Scientist: The target is a PilZ domain-containing protein from Pseudomonadota: MNFPSTNDFLENFGLEPLEEDPSMAYCRYVKMAPAEELEVDISFSAVADSFQAVLRCSRREVVTLSSEKVRSIKIQNDALGSGVHVVFDIHGVTSEALVKLEPELNIRWWTLRSE

The starting design is a 63-residue minibinder: GASLTIRLRSDGVVIIVEAPGDYREEVVLDRAETPRERLIREIRRAASRFIEARREEIARAAQ

The predicted pose of the binder on its target:
């Protein structure tokens, strides 16, 4: 499973990891919103097939999305901006997240319909 | 399916929750007029509604 590299994050978002653990293929990044009290904390491990996104306000965790059954993490670029697209499972239901980092922070989580 | 959107803009926060059955709720919070505690409460409230809607989807899929 190929998750985004630190070069990918630097080239696409200008972000360097706050934490790394190469033995777990783990990286953690933080992006501050324009209102400096808000931030998005993204971390993932290709060894554990894990992803976590935390929205914090004034250092308090407000929303946490996590999974240890990640299917893919990819950088998504288009005319409207760029971000991280994640496909994963929660309780047997396939879900997706799009965490846009440029030009604005925009977080979406959604479930896929079973049809 | 259920979805949660949080846009973190320079002038405020937009929160959108959607669920099956054409349910949609949108809250727009102006940074200048919104105390921090209310911002946290509204984001948490929306997240809870999303989790509830997702739980209902999971329950329906299990039937």
């Amino acid at each position: 499973m190929n998750f985004p590299s630190t070069n990918d994050f630097l080239e696409n978002f200008g972000l360097e990891p706050l934490e790394e653990d190469p033995s777990m293929a783990y990286c953690r990044y933080v992006k501050m919103a324009p209102a400096e009290e808000l931030e998005v904390d993204i971390s993932f491990s290709a060894v554990a097939d894990s992803f976590q996104a935390v929205l914090r306000c004034s250092r308090r965790e407000v929303v946490t999305l996590s999974s240890e059954k990640v299917r893919s993490i990819k950088i998504q670029n288009d005319a409207l901006g760029s971000g991280v697209h994640v496909v994963f499972d929660i309780h047997g239901v396939t879900s997706e997240a799009l965490v846009k980092l440029e030009p604005e922070l925009n977080i979406r989580w959604w479930t896929l319909r079973s049809e | 399916g259920a979805s949660l959107t949080i846009r973190l803009r320079s002038d405020g926060v937009v929160i959108i929750v959607e669920a099956p059955g054409d349910y949609r709720e949108e809250v727009v919070l102006d940074r200048a007029e919104t105390p921090r505690e209310r911002l946290i409460r509204e984001i948490r409230r929306a997240a809870s509604r999303f989790i509830e809607a997702r739980r209902e989807e999971i329950a329906r899929a299990a039937q």

Where do they meet?

Colleague: All the structures and binding outcomes here come from computation rather than measurement. The binder's first strand pairs with the target's backbone at L105, I107, W109 and T111. Its helix lies across the target's sheet, over hydrophobic residues such as L55, V62 and I90.

Scientist: The first trial makes the binder replacements T5L, F50W and I58Q. In the starting design, T5 touches target R108, F50 target W109, and I58 target H91 and V93. What happens?

Colleague: A large predicted loss against the parent, meaning the best design so far. No reliable complex emerges, so contacts cannot tell us which replacement is responsible.

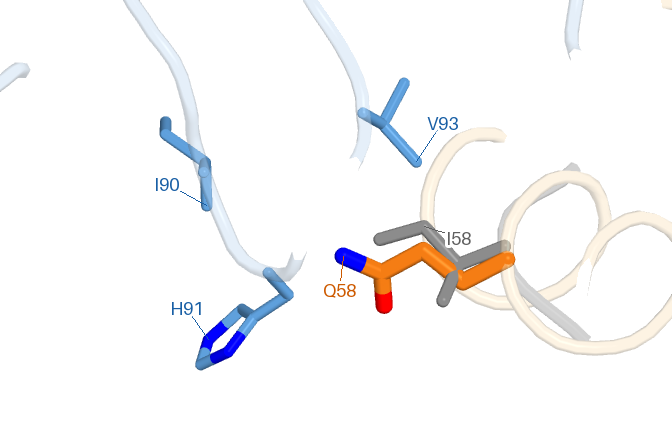
I58Q beside target I90, H91 and V93, with the old side chain gray, the new one orange and target residues blue. Throughout, dashed lines are the polar contacts of just the one model drawn; a bond that most other predictions lack is treated as absent in the text.

Scientist: What about R9N, R44I and R54A? Strand residue R9 grazes target P34 and E104. On the helix, R44 hydrogen-bonds to target E61's backbone and touches V62, while R54 meets target I90 and T111.

Colleague: This is predicted to bind worse. N9 gains a backbone hydrogen bond with target E104, but I44 keeps only the contact with target V62, and A54 hardly reaches the target. The helix arginines' reach and hydrogen bonding may be missed.

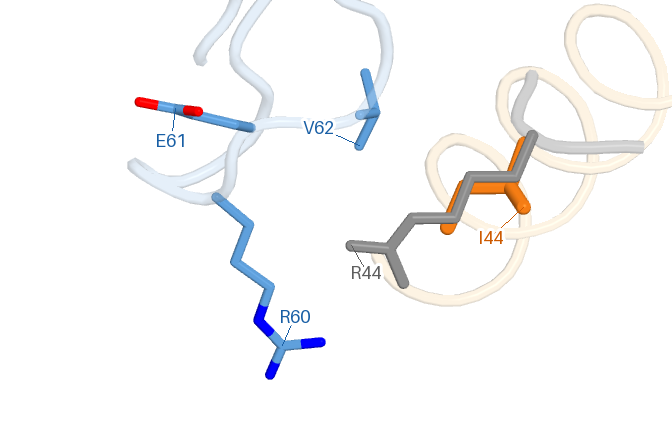
R44I beside target R60, E61 and V62.

Scientist: Next come L8Y, S10A and R31L. L8 rests against target A33 and L105, while loop residues S10 and R31 touch target P34 and A35, respectively.

Colleague: They give a predicted loss. Y8 keeps the strand pairing and adds target P34 and L38, but both loop contacts go, as does binder R36's hydrogen bond to target S58. Those losses may outweigh what the ring adds.

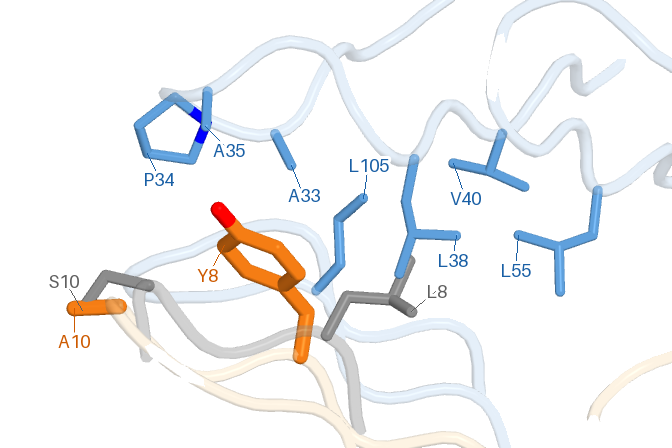
L8Y and S10A among target A33, P34, L38 and L105.

Scientist: And L8Y with A2V and R38E? A2 pairs with target T111's backbone, and binder R38, on the helix, has no lasting contact.

Colleague: That combination is predicted to bind much worse. Its placement on the target is uncertain, leaving the cause open.

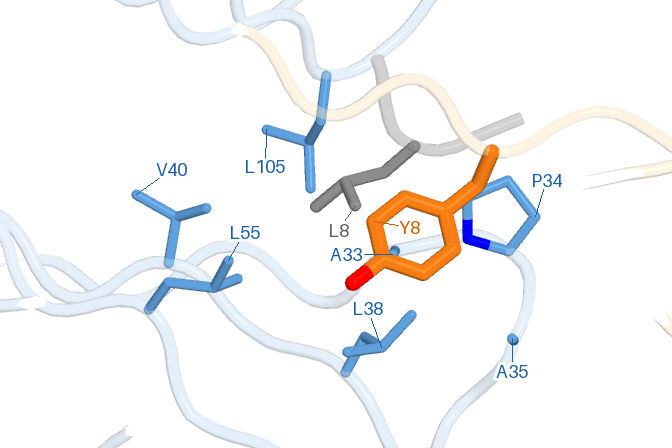
L8Y laid onto the parent's pose, near target A33, P34, L38 and L105.

Scientist: Take S3N, L4E, R31K and E57L. S3 touches target W110, L4 pairs with and leans on target W109, R31 meets target A35, and E57 hydrogen-bonds to target T111.

Colleague: The predicted loss is large, with no trustworthy bound structure. A charge at hydrophobic binder position 4 could be costly, but this trial doesn't isolate it.

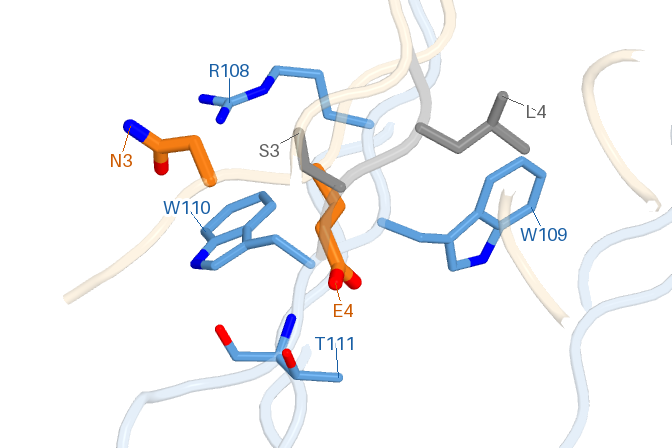
L4E and S3N laid onto the parent's pose, beside target R108 through T111.

Scientist: How about R9K, R36M, I40M and F50L? R9 is peripheral, and R36 forms a salt bridge with target E37 and a hydrogen bond with target S58. I40 covers target C57 and V62, and F50 meets target W109.

Colleague: Again a large predicted loss, with no dependable complex to inspect. Removing R36's polar interactions or F50's ring might contribute.

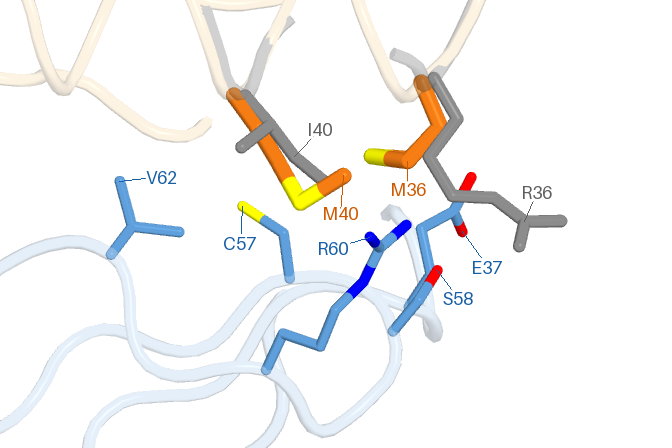
R36M and I40M near target E37, C57, S58, R60 and V62.

Scientist: Now L8F, R9S and R36L. These change the leucine against target A33 and L105, its peripheral neighbor, and the arginine bridging to target E37.

Colleague: This is a predicted gain and becomes the parent. F8 keeps its backbone pairing and nestles among target L38, L55 and L105, while binder L4 and I51 pick up target L65. S9 and L36 make only glancing contact, and the salt bridge to target E37 disappears. The ring plausibly fills the leucine-lined patch better, though the three replacements share the credit.

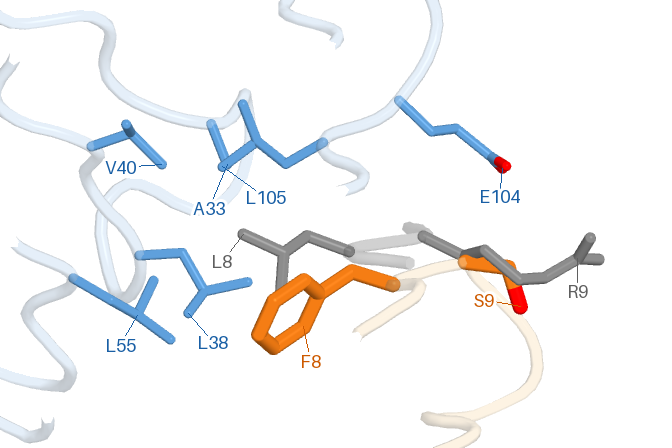
L8F and R9S beside target L38, L55, E104 and L105.

Scientist: What follows from A2E, L4M, F8L and L36M? A2 pairs with target T111, L4 touches target L65, F8 sits in that leucine patch, and L36 skims target C57, S58 and R60.

Colleague: Predicted binding is much worse. The strand stays paired, E2 hydrogen-bonds to target T111, and M36 reaches target E37 and L38. However, L8 loses target L55, and M4 trades target L65 for W109. A poorer hydrophobic fit is one possible reason.

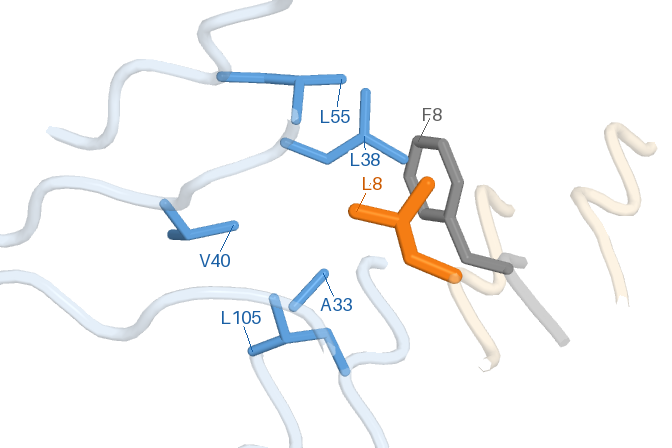
F8L among target A33, L38, V40, L55 and L105.

Scientist: And L4N, F8M and F50M? The old side chains meet the target's L65, leucine patch and W109, respectively.

Colleague: A large predicted loss, without a credible bound arrangement. Making position 4 polar while removing both rings probably erodes the hydrophobic interface, though their effects can't be separated.

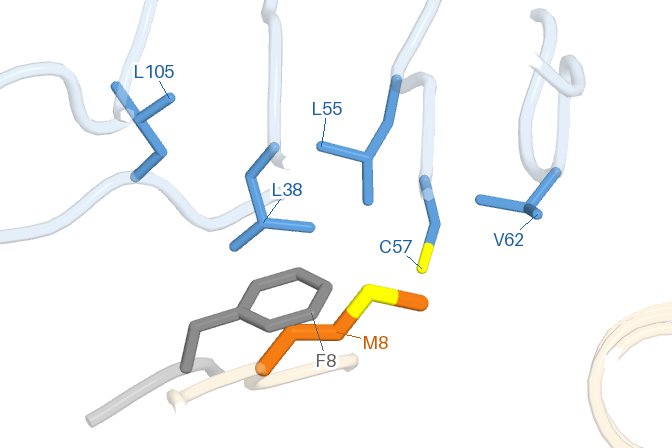
F8M near target L38, L55, C57, V62 and L105.

Scientist: Consider V13I and P20S on the binder's second strand, with R49L and E52R on its helix. None of the old residues consistently touches the target.

Colleague: The variant is predicted to bind better, and all four carry forward. The new residues also stay off the target, although binder F50 gains contact with target W110. The effect may come through the binder's own fold, but the contacts don't establish that.

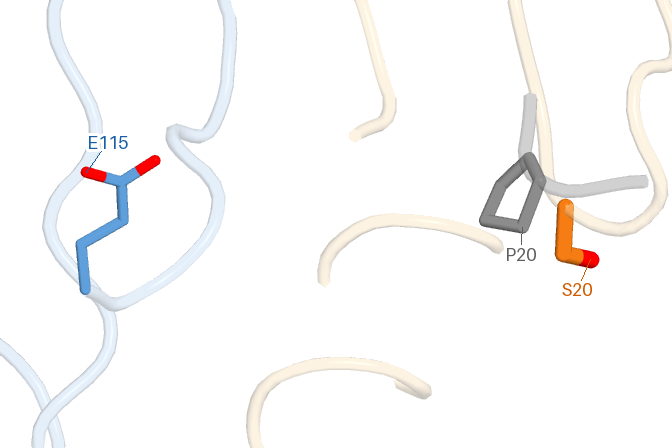
P20S with target E115.

Scientist: Suppose F8L, S9R, S20P and L36R restore the starting residues there. F8 occupies the leucine patch, S9 brushes target E104, S20 makes no steady contact, and L36 skims target C57 and S58.

Colleague: That brings a predicted loss. R36 regains its salt bridge with target E37, but L8 loses target L55 and binder F50 loses target W110. This suggests that the bridge doesn't make up for the lost packing.

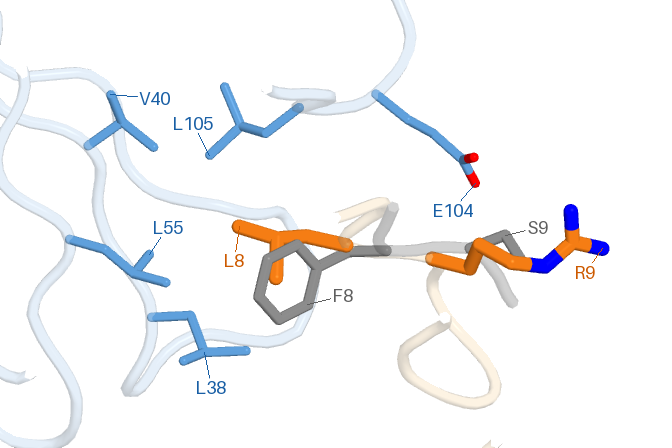
F8L and S9R beside target L38, L55, E104 and L105.

Scientist: What of S3E, E37G, R44K and E57L? S3 touches target W110, and binder E37 forms a salt bridge with target R60. R44 hydrogen-bonds to the target backbone at E61 and V62, and E57 to target T111.

Colleague: They are predicted to bind worse together. E3 gains a salt bridge with target R108, but G37 loses its own, K44 bonds only to target V62, and L57 gives up its hydrogen bond. The helix's polar contacts seem to matter collectively, and glycine may also loosen the helix.

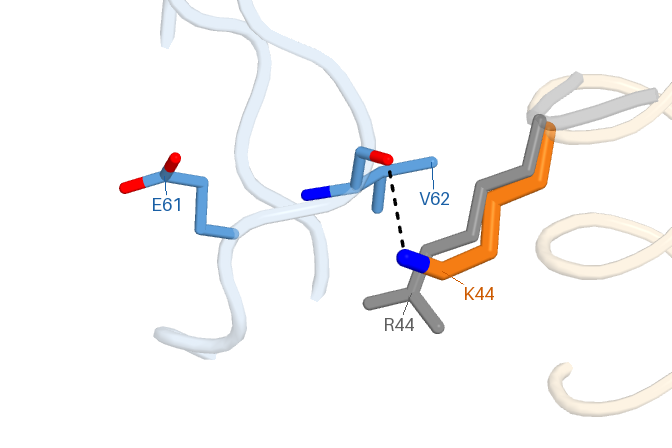
R44K beside target E61 and V62.

Scientist: And E18Y alone? E18 lies on the binder's second strand without a persistent target contact.

Colleague: A predicted gain, making this the parent. Y18 doesn't engage the target either. Elsewhere, binder S10 gains hydrogen bonding to target E104 and L36 settles against target C57, while binder I43 and I51 lose target L55 and L65, respectively. The replacement earns the credit, but its action is presumably indirect.

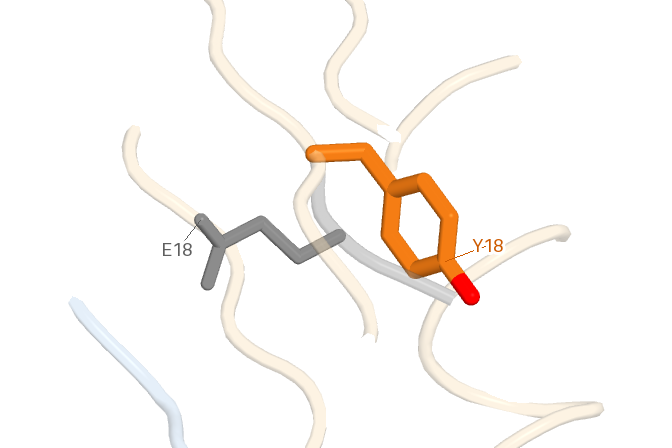
E18Y, with no target residue close enough to be drawn.

Scientist: Next are F8Y, L36I, A61L and A62M. F8 contacts the target's leucines, L36 target C57, and both alanines, at the helix's end, target H91.

Colleague: The result is a predicted loss. Y8 hydrogen-bonds to target E37 and touches A33 and L38, but no longer lies against target L55 or L105's side chain. I36 makes little contact, L61 shifts to target V93 and L112, and M62 stays on target H91. The hydroxyl may draw the ring out of the patch, though the other replacements could contribute.

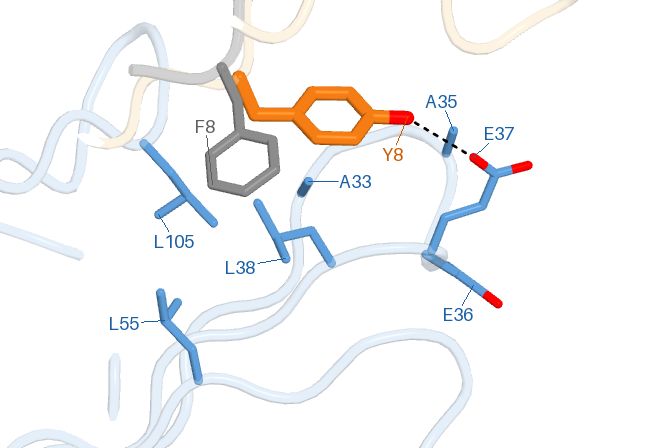
F8Y among target A33, E37, L38, L55 and L105.

Scientist: What does A62E do by itself, where the alanine touches target H91?

Colleague: Predicted binding is about the same, so the parent stays. E62 keeps the contact and adds a hydrogen bond to target H91, perhaps worth little at a helix end where water can compete.

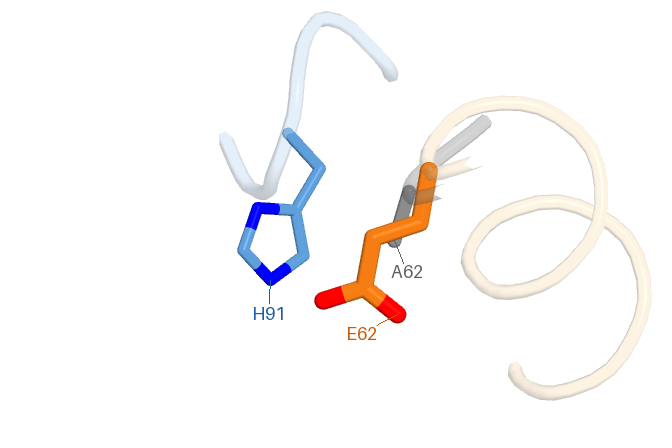
A62E beside target H91.

Scientist: Then R31I, L36K, I40V and F50Q? R31 touches target L38, L36 target C57, I40 target R60 and V62, and F50 target W109 through T111.

Colleague: This is predicted to bind much worse. I31 touches target E37, K36 forms a salt bridge with it, and V40 meets target C57 and V62. Q50 touches target W109 and hydrogen-bonds to its backbone, but loses target W110 and T111. The new polar bonds seemingly fail to replace the lost hydrophobic bulk.

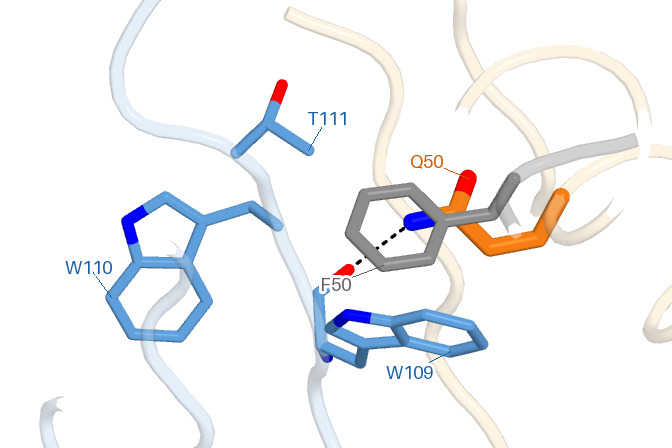
F50Q beside target W109, W110 and T111.

Scientist: And A62S, at that same alanine against target H91?

Colleague: The prediction is essentially unchanged, and the parent is kept. S62 still touches target H91, and binder L36 adds target R60. The position appears tolerant of both polar replacements tried.

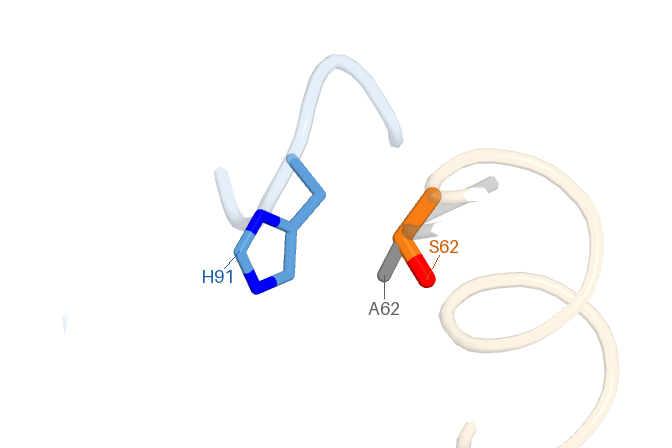
A62S beside target H91.

Scientist: Which design comes out best overall?

Colleague: The one carrying L8F, R9S, V13I, E18Y, P20S, R36L, R49L and E52R. It is predicted to bind far better than the start, with a confidently modelled interface. Its sequence is: GASLTIRFSSDGIVIIVYASGDYREEVVLDRAETPLERLIREIRRAASLFIRARREEIARAAQ

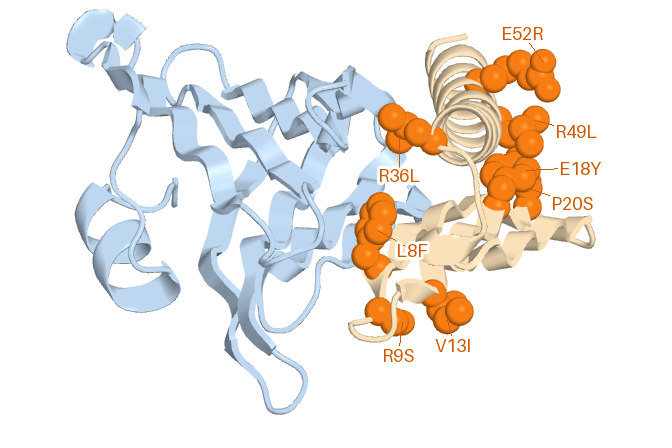
The whole final complex, with the target pale blue, the binder pale orange and side chains that differ from the start as orange spheres.

Scientist: So what does this target want from a binder?

Colleague: The predictions favor a strand whose positions 2, 4, 6 and 8 pair with target T111, W109, I107 and L105. Its preferred side chains include leucine at 4, against target L65, and phenylalanine at 8, among target L38, L55 and L105.

On the helix, they favor isoleucines at 40 and 43 over target V62, phenylalanine at 50 against target W109 and W110, and isoleucine at 58 by target I90 and V93. Charged binder residues supply the surrounding polar bonds: E37 to target R60, R44 to the target backbone, R54 to target S67 and S95, and E57 to target T111. Away from the interface, tyrosine at 18 helps, while position 62 accepts glutamate or serine without benefit.

The predictions disfavor designs that make position 4 polar, replace the phenylalanine at 8 or 50, or strip the helix of several polar contacts, even when a new salt bridge appears elsewhere. Those warnings come from grouped replacements, so each is less certain for any single position.